# Mutating a nanobody against a CSD domain-containing protein

The target is a CSD domain-containing protein: MSQRVRGTVKWFNGDKGYGFITQENGPDLFVHYSEIRGSGFRTLNEGDKVEFEITEGKKGKQASGVVVIQ

The starting nanobody, numbered sequentially along its chain, is: QLQLQESGPGLVKPSETLSLTCTVSGGSSSSMQLDDGWIRQPPGKGLEWIGDIIDGEYTKYNPSLENRVTISVDTSKNQFSLKLSSVTAADTAVYYCARQGYSLRTGKLTDVRGQGTLVTVSS

Modelled complex:
Amino acid sequence: MSQRVRGTVKWFNGDKGYGFITQENGPDLFVHYSEIRGSGFRTLNEGDKVEFEITEGKKGKQASGVVVIQ
Amino acid sequence: QLQLQESGPGLVKPSETLSLTCTVSGGSSSSMQLDDGWIRQPPGKGLEWIGDIIDGEYTKYNPSLENRVTISVDTSKNQFSLKLSSVTAADTAVYYCARQGYSLRTGKLTDVRGQGTLVTVSS
Repeated sequence: MSQRVRGTVKWFNGDKGYGFITQENGPDLFVHYSEIRGSGFRTLNEGDKVEFEITEGKKGKQASGVVVIQ
Repeated sequence: QLQLQESGPGLVKPSETLSLTCTVSGGSSSSMQLDDGWIRQPPGKGLEWIGDIIDGEYTKYNPSLENRVTISVDTSKNQFSLKLSSVTAADTAVYYCARQGYSLRTGKLTDVRGQGTLVTVSS
């Protein structure tokens, strides 16, 4: 079972389809729009509280399975 | 310090494939998220975004061009490339490569664009 962590969206560019999440301990995490869970629009807003899994991407760690919780 | 240089043929025949390479030199990419892309400016018109490849993995293309565009990365040569198939006179433009870097350590964004290369599509 994957460990889920929480963070806050630092910024997300809807036109480019990616952004970054600030986590309490560690560097900012990349999030691609394809990792955003939910129906309809796959986007995030600055300040959104999110829950996600940290996974290994091609260039390093990134956020996967991202769900907005607040 | 960071420099981007476009290279490739300046003249392409209609229906053929336009192929350009961007060579990246200088700078450091350690601890950075990289957004590498291509834009163009047809004569007398504004800039038109072609597409991006993020960290050599995620591609996003202008919907009006997406069926003809391929962007790829060769990390061993520090290069990324554009292929635009089935060109017409409408594809004549100055083509620019660009890199946006985001420092995971500092949160600083950097943007660098090449000098541009004219590609003419002519019979």

Every structure and binding effect here is computed rather than measured, so each is at best a reasonable guess.

## Trial 1: G56Y

G56Y is predicted to bind far more tightly than the starting design. Gly56, in the binder's CDR2, offers only a backbone hydrogen bond to target Lys58. Tyrosine gives that up and lies against both Lys58 and Lys59 in a target loop. Lysine has a long hydrocarbon stem beneath its charge, and covering those stems with a ring plausibly explains the gain.

Elsewhere, binder Leu34 now meets target Lys59 and binder Leu104 meets target Asp28, while binder Gln100 loses its hydrogen bond to target Tyr18. This variant becomes the baseline.

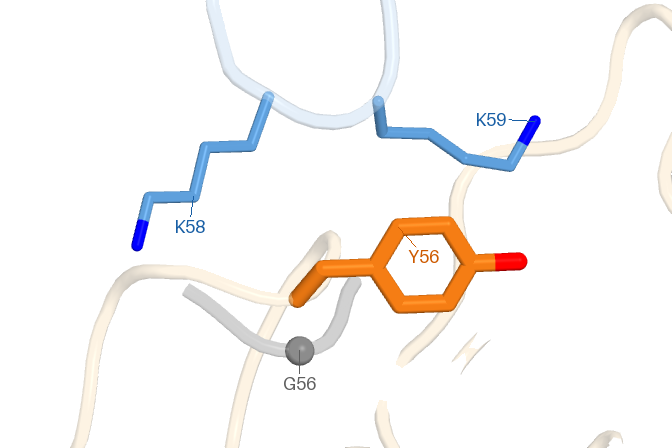
G56Y beside target Lys58 and Lys59, with the old side chain in gray, the new one in orange and target residues in blue. The close-ups each come from a single predicted structure, whose polar contacts are dashed; the text follows the consensus of the predictions, so the two can differ.

## Trial 2: L34E/D55A/Y56Q

Set against the baseline, L34E/D55A/Y56Q has better predicted binding. In CDR1, Glu34 keeps leucine's contact with target Lys59 and adds a salt bridge to it. In CDR2, Asp55 rested on that same lysine, whereas Ala55 sits against target Phe30, a natural partner for a methyl group. Binder Gln56 stays on target Lys59 but gives up Lys58, and binder Gln33 also reaches Lys59.

This comparison cannot divide the credit among the mutations, and all three are carried forward.

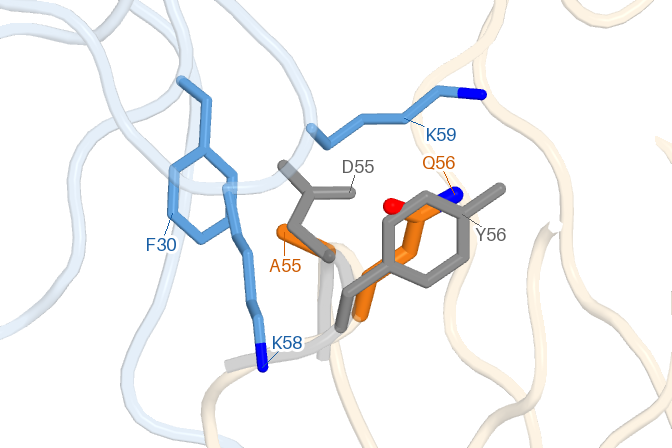
D55A and Y56Q with target Phe30, Lys58 and Lys59.

## Trial 3: D35W/A55W/L109F

D35W/A55W/L109F sharply reduces predicted binding. The complex cannot be placed reliably, so we can reason only from what is removed. Binder Asp35 formed a salt bridge with target Lys16 and a hydrogen bond with Tyr18, binder Ala55 fitted against target Phe30, and binder Leu109 in CDR3 only grazed target Trp11. Lost polar contacts and crowding by larger rings are both plausible causes.

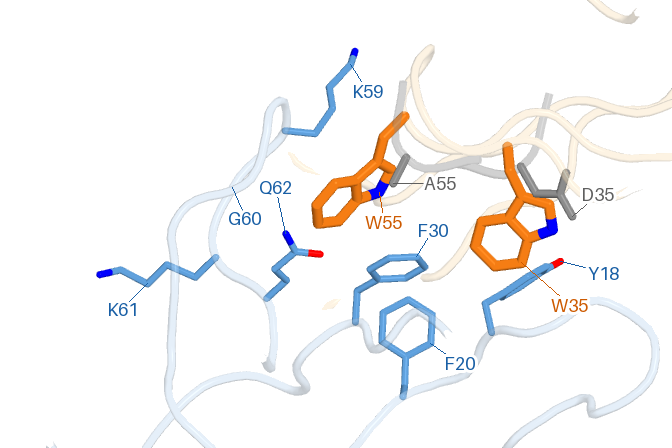
A55W and D35W with target residues including Tyr18, Phe20, Phe30 and Lys59.

## Trial 4: D35Y/E57V/K60R

With D35Y/E57V/K60R, the expected result is severely impaired binding. Again there is no trustworthy bound arrangement. Tyrosine at binder position 35 cannot supply the charge that paired with target Lys16. In CDR2, valine lacks the polar side chain with which Glu57 bonded to the backbone of target Lys58, and arginine replaces a Lys60 that leaned on target Lys16. Any of these could contribute.

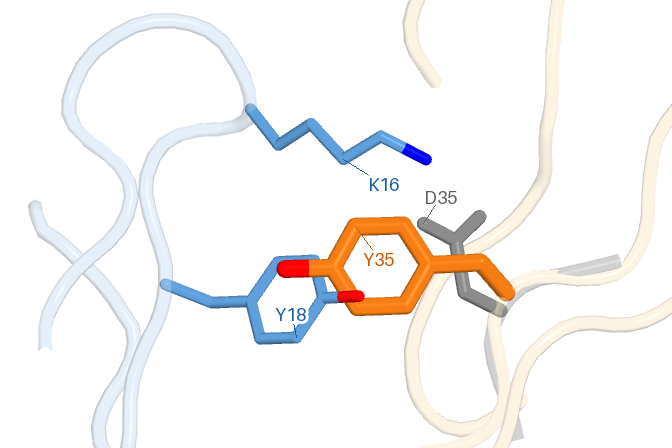
D35Y near target Lys16 and Tyr18, with the variant laid onto the earlier design's pose.

## Trial 5: I54L

I54L loses heavily to the baseline on predicted affinity. Ile54 in CDR2 touches both Tyr18 and Phe30 on the target's strands, while leucine retains only Tyr18. Binder Asp35 also loses its hydrogen bond to that tyrosine, and binder Lys60 leaves target Lys16. New contacts from binder Gln100 to target Tyr18 and from binder Leu109 to target Trp11 do not compensate.

The two side chains are isomers, so the likely issue is shape. Branching next to the backbone seems to let isoleucine fit against both rings.

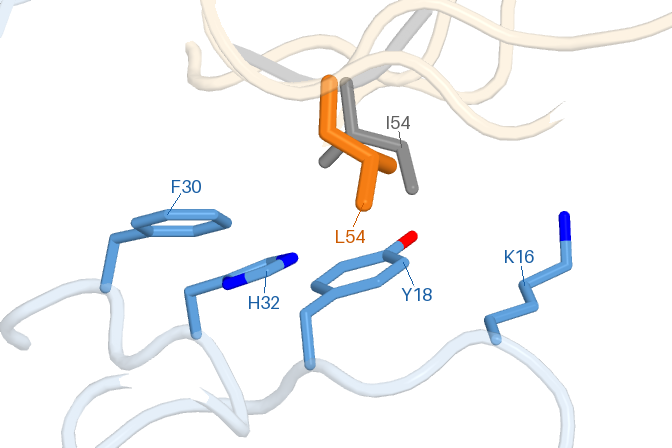
I54L with target Lys16, Tyr18, Phe30 and His32.

## Trial 6: Y102F

Y102F is modelled as a far looser binder than the baseline. Tyr102 in CDR3 rests against target Trp11, Phe20 and Asp28, and hydrogen-bonds to target Lys10 and Asp28. Phenylalanine preserves the aromatic contacts but loses both bonds and the packing on Asp28, while binder Gln100 regains its bond to target Tyr18. Since only a hydroxyl is removed, its polar contacts probably matter a great deal.

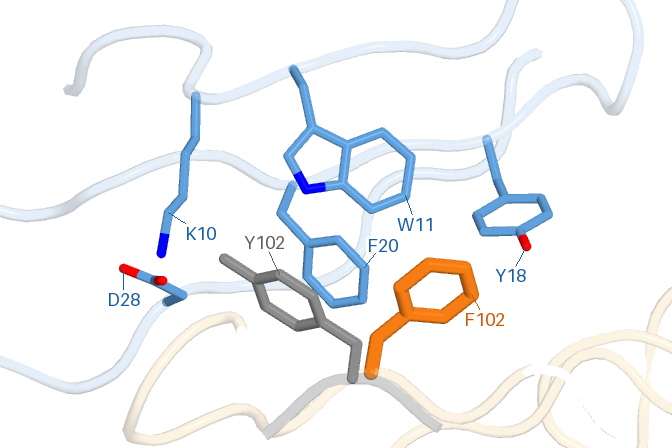
Y102F among target Lys10, Trp11, Tyr18, Phe20 and Asp28.

## Trial 7: E34L

Compared with the baseline, E34L is computed to bind better. Restoring leucine in CDR1 sacrifices the salt bridge to target Lys59 but keeps the packing against it. Binder Gln33 gains a hydrogen bond to that lysine's backbone, and binder Tyr102 loses its bond to target Lys10.

A salt bridge may fail to repay the cost of stripping water from its charges, which could make leucine the better partner here. The result also suggests that the gain in trial 2 came from the changes at 55 and 56, singly or together. The new baseline has Leu34, Ala55 and Gln56.

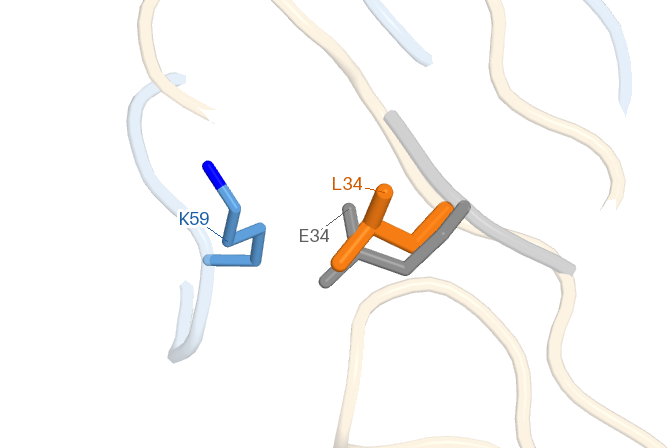
E34L next to target Lys59.

## Trial 8: D35L

The predicted effect of D35L is to weaken binding. Leucine at this CDR1 position still lies against target Tyr18, but it can make neither aspartate's hydrogen bond to that residue nor its salt bridge to target Lys16. Binder Gln100 picks up a bond to target Tyr18 without making good the loss. Packing alone appears insufficient where the target presents an amine and a hydroxyl, and Asp35 stays.

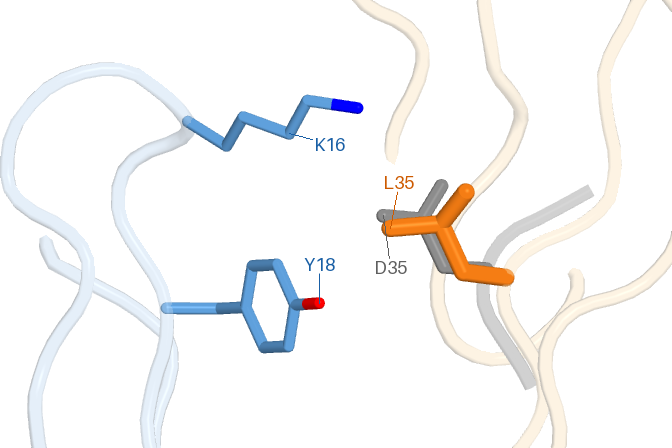
D35L with target Lys16 and Tyr18.

## Trial 9: L34Q/Q56W/K60Y

Introducing L34Q/Q56W/K60Y is expected to impair binding greatly. In the baseline, binder Leu34 and Gln56 both contact target Lys59, and binder Lys60 contacts target Lys16. The variant makes the first more polar and puts large rings at the other two. It settles into no dependable pose, so the contacts cannot tell us which change does the damage.

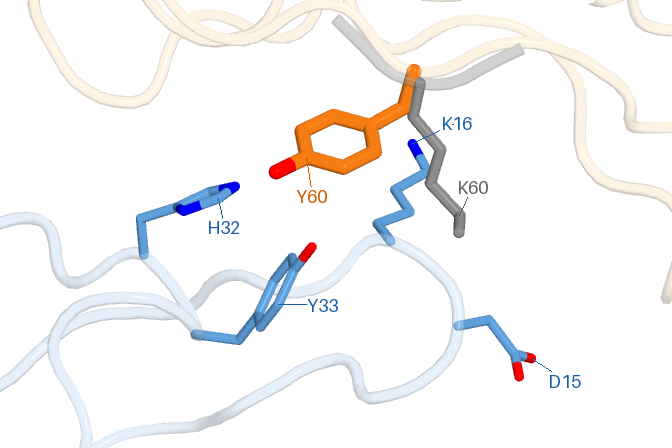
K60Y near target Asp15, Lys16, His32 and Tyr33, with the variant superimposed on the earlier design's pose.

## Trial 10: Q33I/I54S/Q56W

On modelled affinity, Q33I/I54S/Q56W falls far behind the baseline. Gln33 in CDR1 spanned target Phe20, Phe30 and Lys59, whereas isoleucine merely brushes Lys59. In CDR2, Ser54 finds no lasting partner, and Trp56 lies on target Phe30 and His32 instead of Lys59.

CDR1 rearranges its contacts as well. Binder Ser29, Met32 and Leu34 all let go of target Lys59, and the latter two move onto the target's aromatic rings. That new packing apparently cannot replace the original fit, although no single mutation can be blamed.

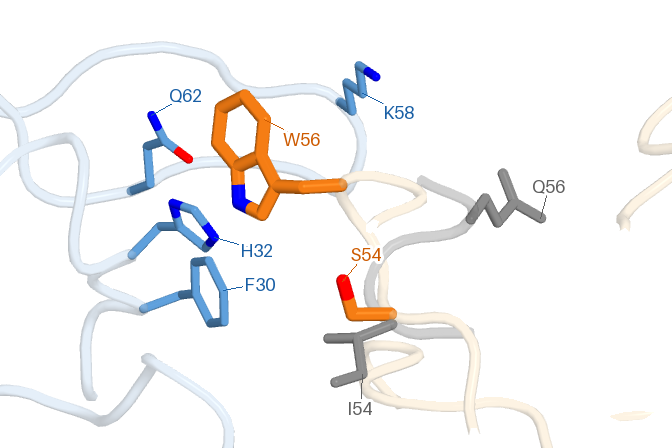
Q56W and I54S with target Phe30, His32, Lys58 and Gln62, the old binder laid onto the new pose.

## Trial 11: L34Y/A55D/Y102F

L34Y/A55D/Y102F is predicted to bind much more loosely than the baseline. Its bound geometry is too uncertain to read. It enlarges a binder residue that sat on target Lys59, returns a charge to the position that touched target Phe30, and removes the hydroxyl that bonded to target Asp28. Y102F was very costly alone in trial 6 and might suffice here, so we learn little about the other two.

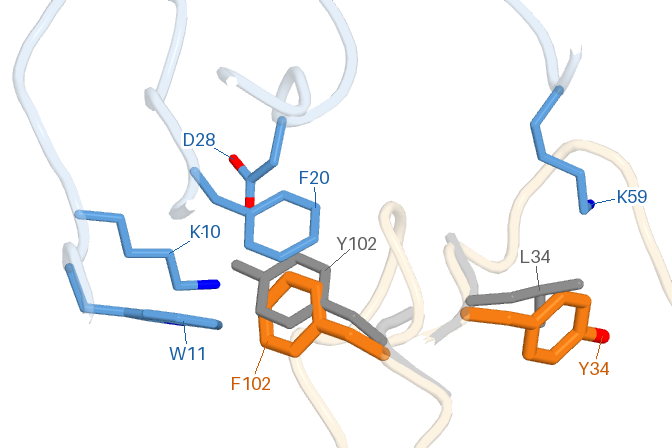
Y102F and L34Y with target Lys10, Trp11, Phe20, Asp28 and Lys59.

## Trial 12: Q33D/E57Y/Y102V

Judged against the baseline, Q33D/E57Y/Y102V has far worse computed binding. No convincing complex emerges. Each CDR loses a well-connected residue: binder Gln33 and Glu57 bonded to the target backbone at Lys59 and Lys58 respectively, and binder Tyr102 covered target Trp11 and Phe20 while bonding to Asp28. The individual costs cannot be separated.

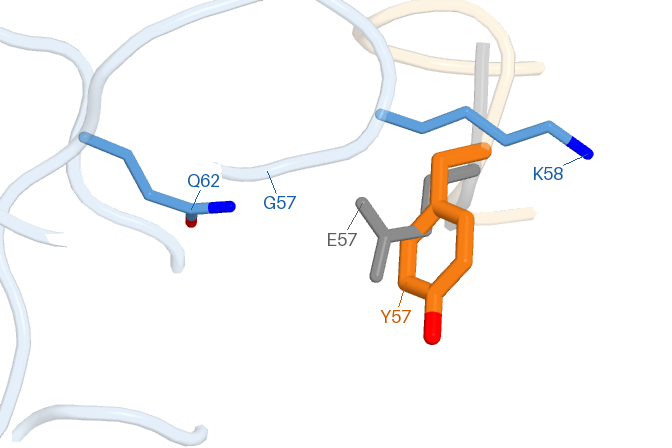
E57Y beside target Gly57, Lys58 and Gln62, with the variant placed on the earlier design's pose.

## Trial 13: Q33L

Q33L on its own greatly reduces predicted binding. Leucine keeps glutamine's contacts with target Phe20 and Phe30 but loses both the packing on target Lys59 and the hydrogen bond to its backbone. Neighbouring binder Met32 loses its backbone bond to that lysine too, although binder Tyr102 recovers its bond to target Lys10.

A hydrophobic residue looks attractive beside two phenylalanines, but glutamine seems to do two jobs, lying along the rings while its amide ties CDR1 to the target loop.

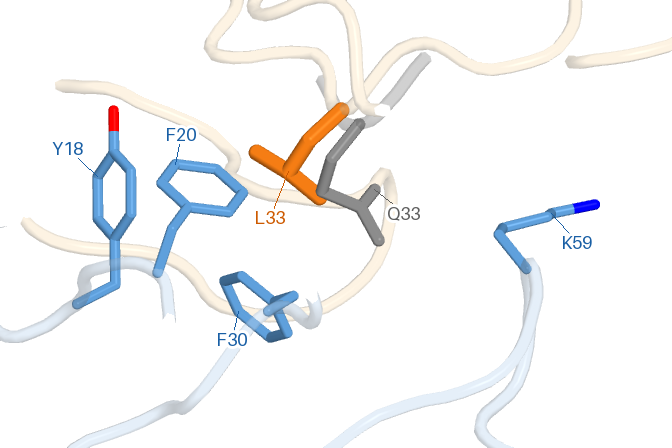
Q33L with target Tyr18, Phe20, Phe30 and Lys59.

## Trial 14: M32T/Q56G/Q100E

For M32T/Q56G/Q100E, the prediction is a major loss of binding. Locally, Glu100 in CDR3 looks good, forming a salt bridge with target Lys16 and a hydrogen bond with Tyr18 where glutamine hardly reached either. But binder Thr32 and Gly56 now only skim target Lys59, and binder Ser29 loses its bond there. Binder Gln33 leaves target Phe20 and Phe30 while gaining a bond to Lys59, and binder Leu34 picks up target Tyr18 and Phe20.

The lost contacts probably outweigh the new ones, and the value of Glu100 alone remains unknown.

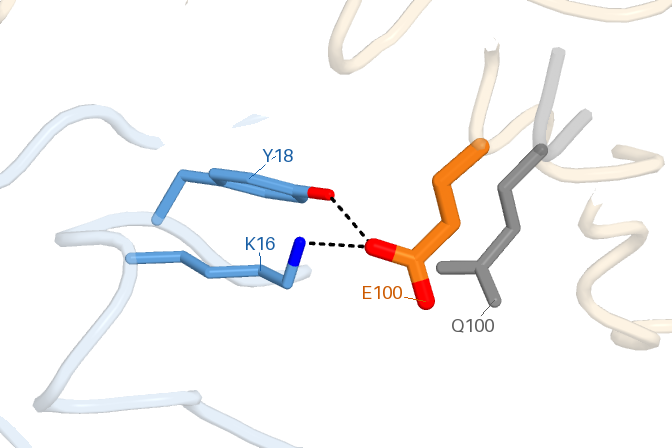
Q100E with target Lys16 and Tyr18.

## Trial 15: Q33L/L34D/Y58V

Q33L/L34D/Y58V trails the baseline by a wide margin in predicted affinity. Binder Leu33 contacts target Tyr18, Phe20 and Phe30 but not Lys59. Binder Asp34 forms a salt bridge to that lysine, yet the backbone bonds to it from binder Ser29 and Met32 disappear. In CDR2, Tyr58 lay against target Phe30 and His32 and hydrogen-bonded to Gln62, whereas valine keeps only His32.

Gains elsewhere, including binder Met32 against target Phe20, do not rescue the variant. The loosened grip on the target loop resembles that seen with Q33L alone, though the other mutations may add to the loss.

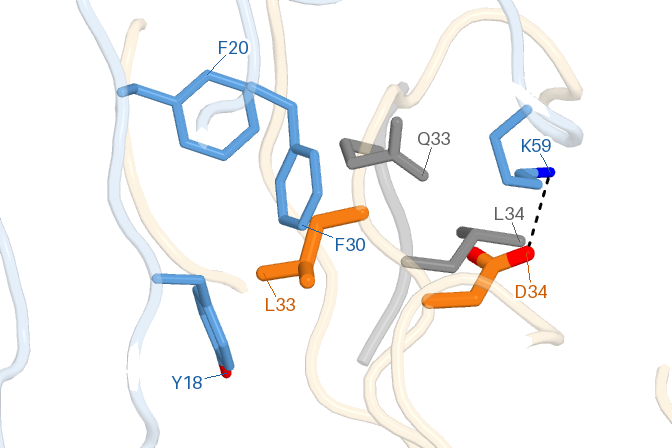
Q33L and L34D with target Tyr18, Phe20, Phe30 and Lys59.

## Trial 16: Y102F

Y102F, now made with Leu34 in place, is again predicted to bind far more weakly than the baseline. The ring stays on target Trp11 and Phe20 but loses its hydrogen bond and packing with Asp28. Binder Leu104 also stops packing on that aspartate, and binder Gln33 loses its bond to the backbone of target Lys59. This baseline already lacks the bond to target Lys10, which points to Asp28 as the hydroxyl's more important partner.

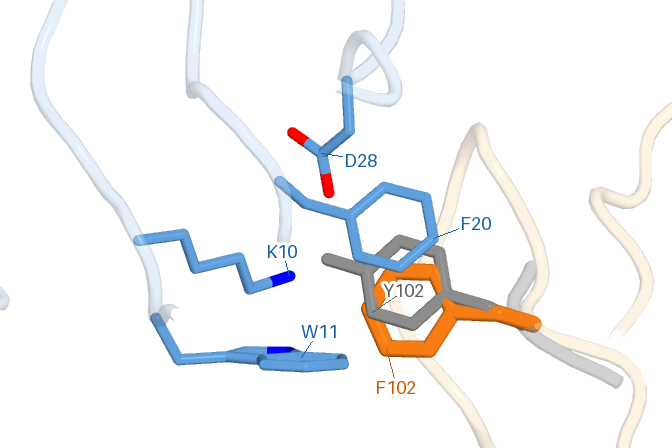
Y102F with target Lys10, Trp11, Phe20 and Asp28.

## The final design: D55A/G56Q

The best design is the one from trial 7, which differs from the start by D55A/G56Q. It is predicted to bind far better than the start, and its interface is modelled with confidence.

Its sequence is: QLQLQESGPGLVKPSETLSLTCTVSGGSSSSMQLDDGWIRQPPGKGLEWIGDIIAQEYTKYNPSLENRVTISVDTSKNQFSLKLSSVTAADTAVYYCARQGYSLRTGKLTDVRGQGTLVTVSS

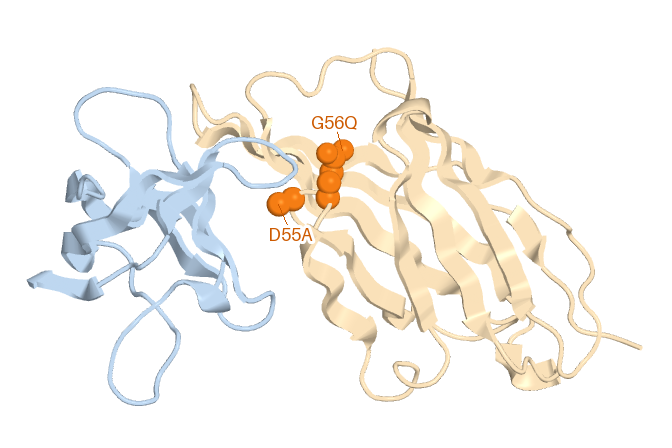
The whole final complex, with the target in pale blue, the binder in pale orange and the side chains that differ from the start as orange spheres.

## What this target wants from a binder

The predictions favor a binder that covers the aromatic residues on the target's strands while holding the loop at Lys58 and Lys59. On the aromatic face, that means a β-branched isoleucine at binder position 54 and tyrosines at 58 and 102, whose hydroxyls can reach target Gln62 and Asp28. An aspartate at binder position 35 suits target Lys16 and Tyr18. Single mutations support the choices at 35, 54 and 102, whereas Tyr58 is changed only in combination.

At the loop, the predictions favor a glutamine at binder position 33 bridging the rings and the backbone of target Lys59, supported by hydrogen bonds from binder Ser29, Met32 and Glu57. Leucine is preferred to glutamate at binder position 34. Position 56 benefits from a side chain that lies along target Lys59, and the best pairing tried is Gln56 with a small Ala55.

They disfavor removing the polar groups at binder positions 33, 35 and 102, altering the branching at 54, and introducing several bulky rings at once. An added salt bridge or hydrogen bond is a poor guide by itself, since such contacts appear in several variants predicted to bind worse.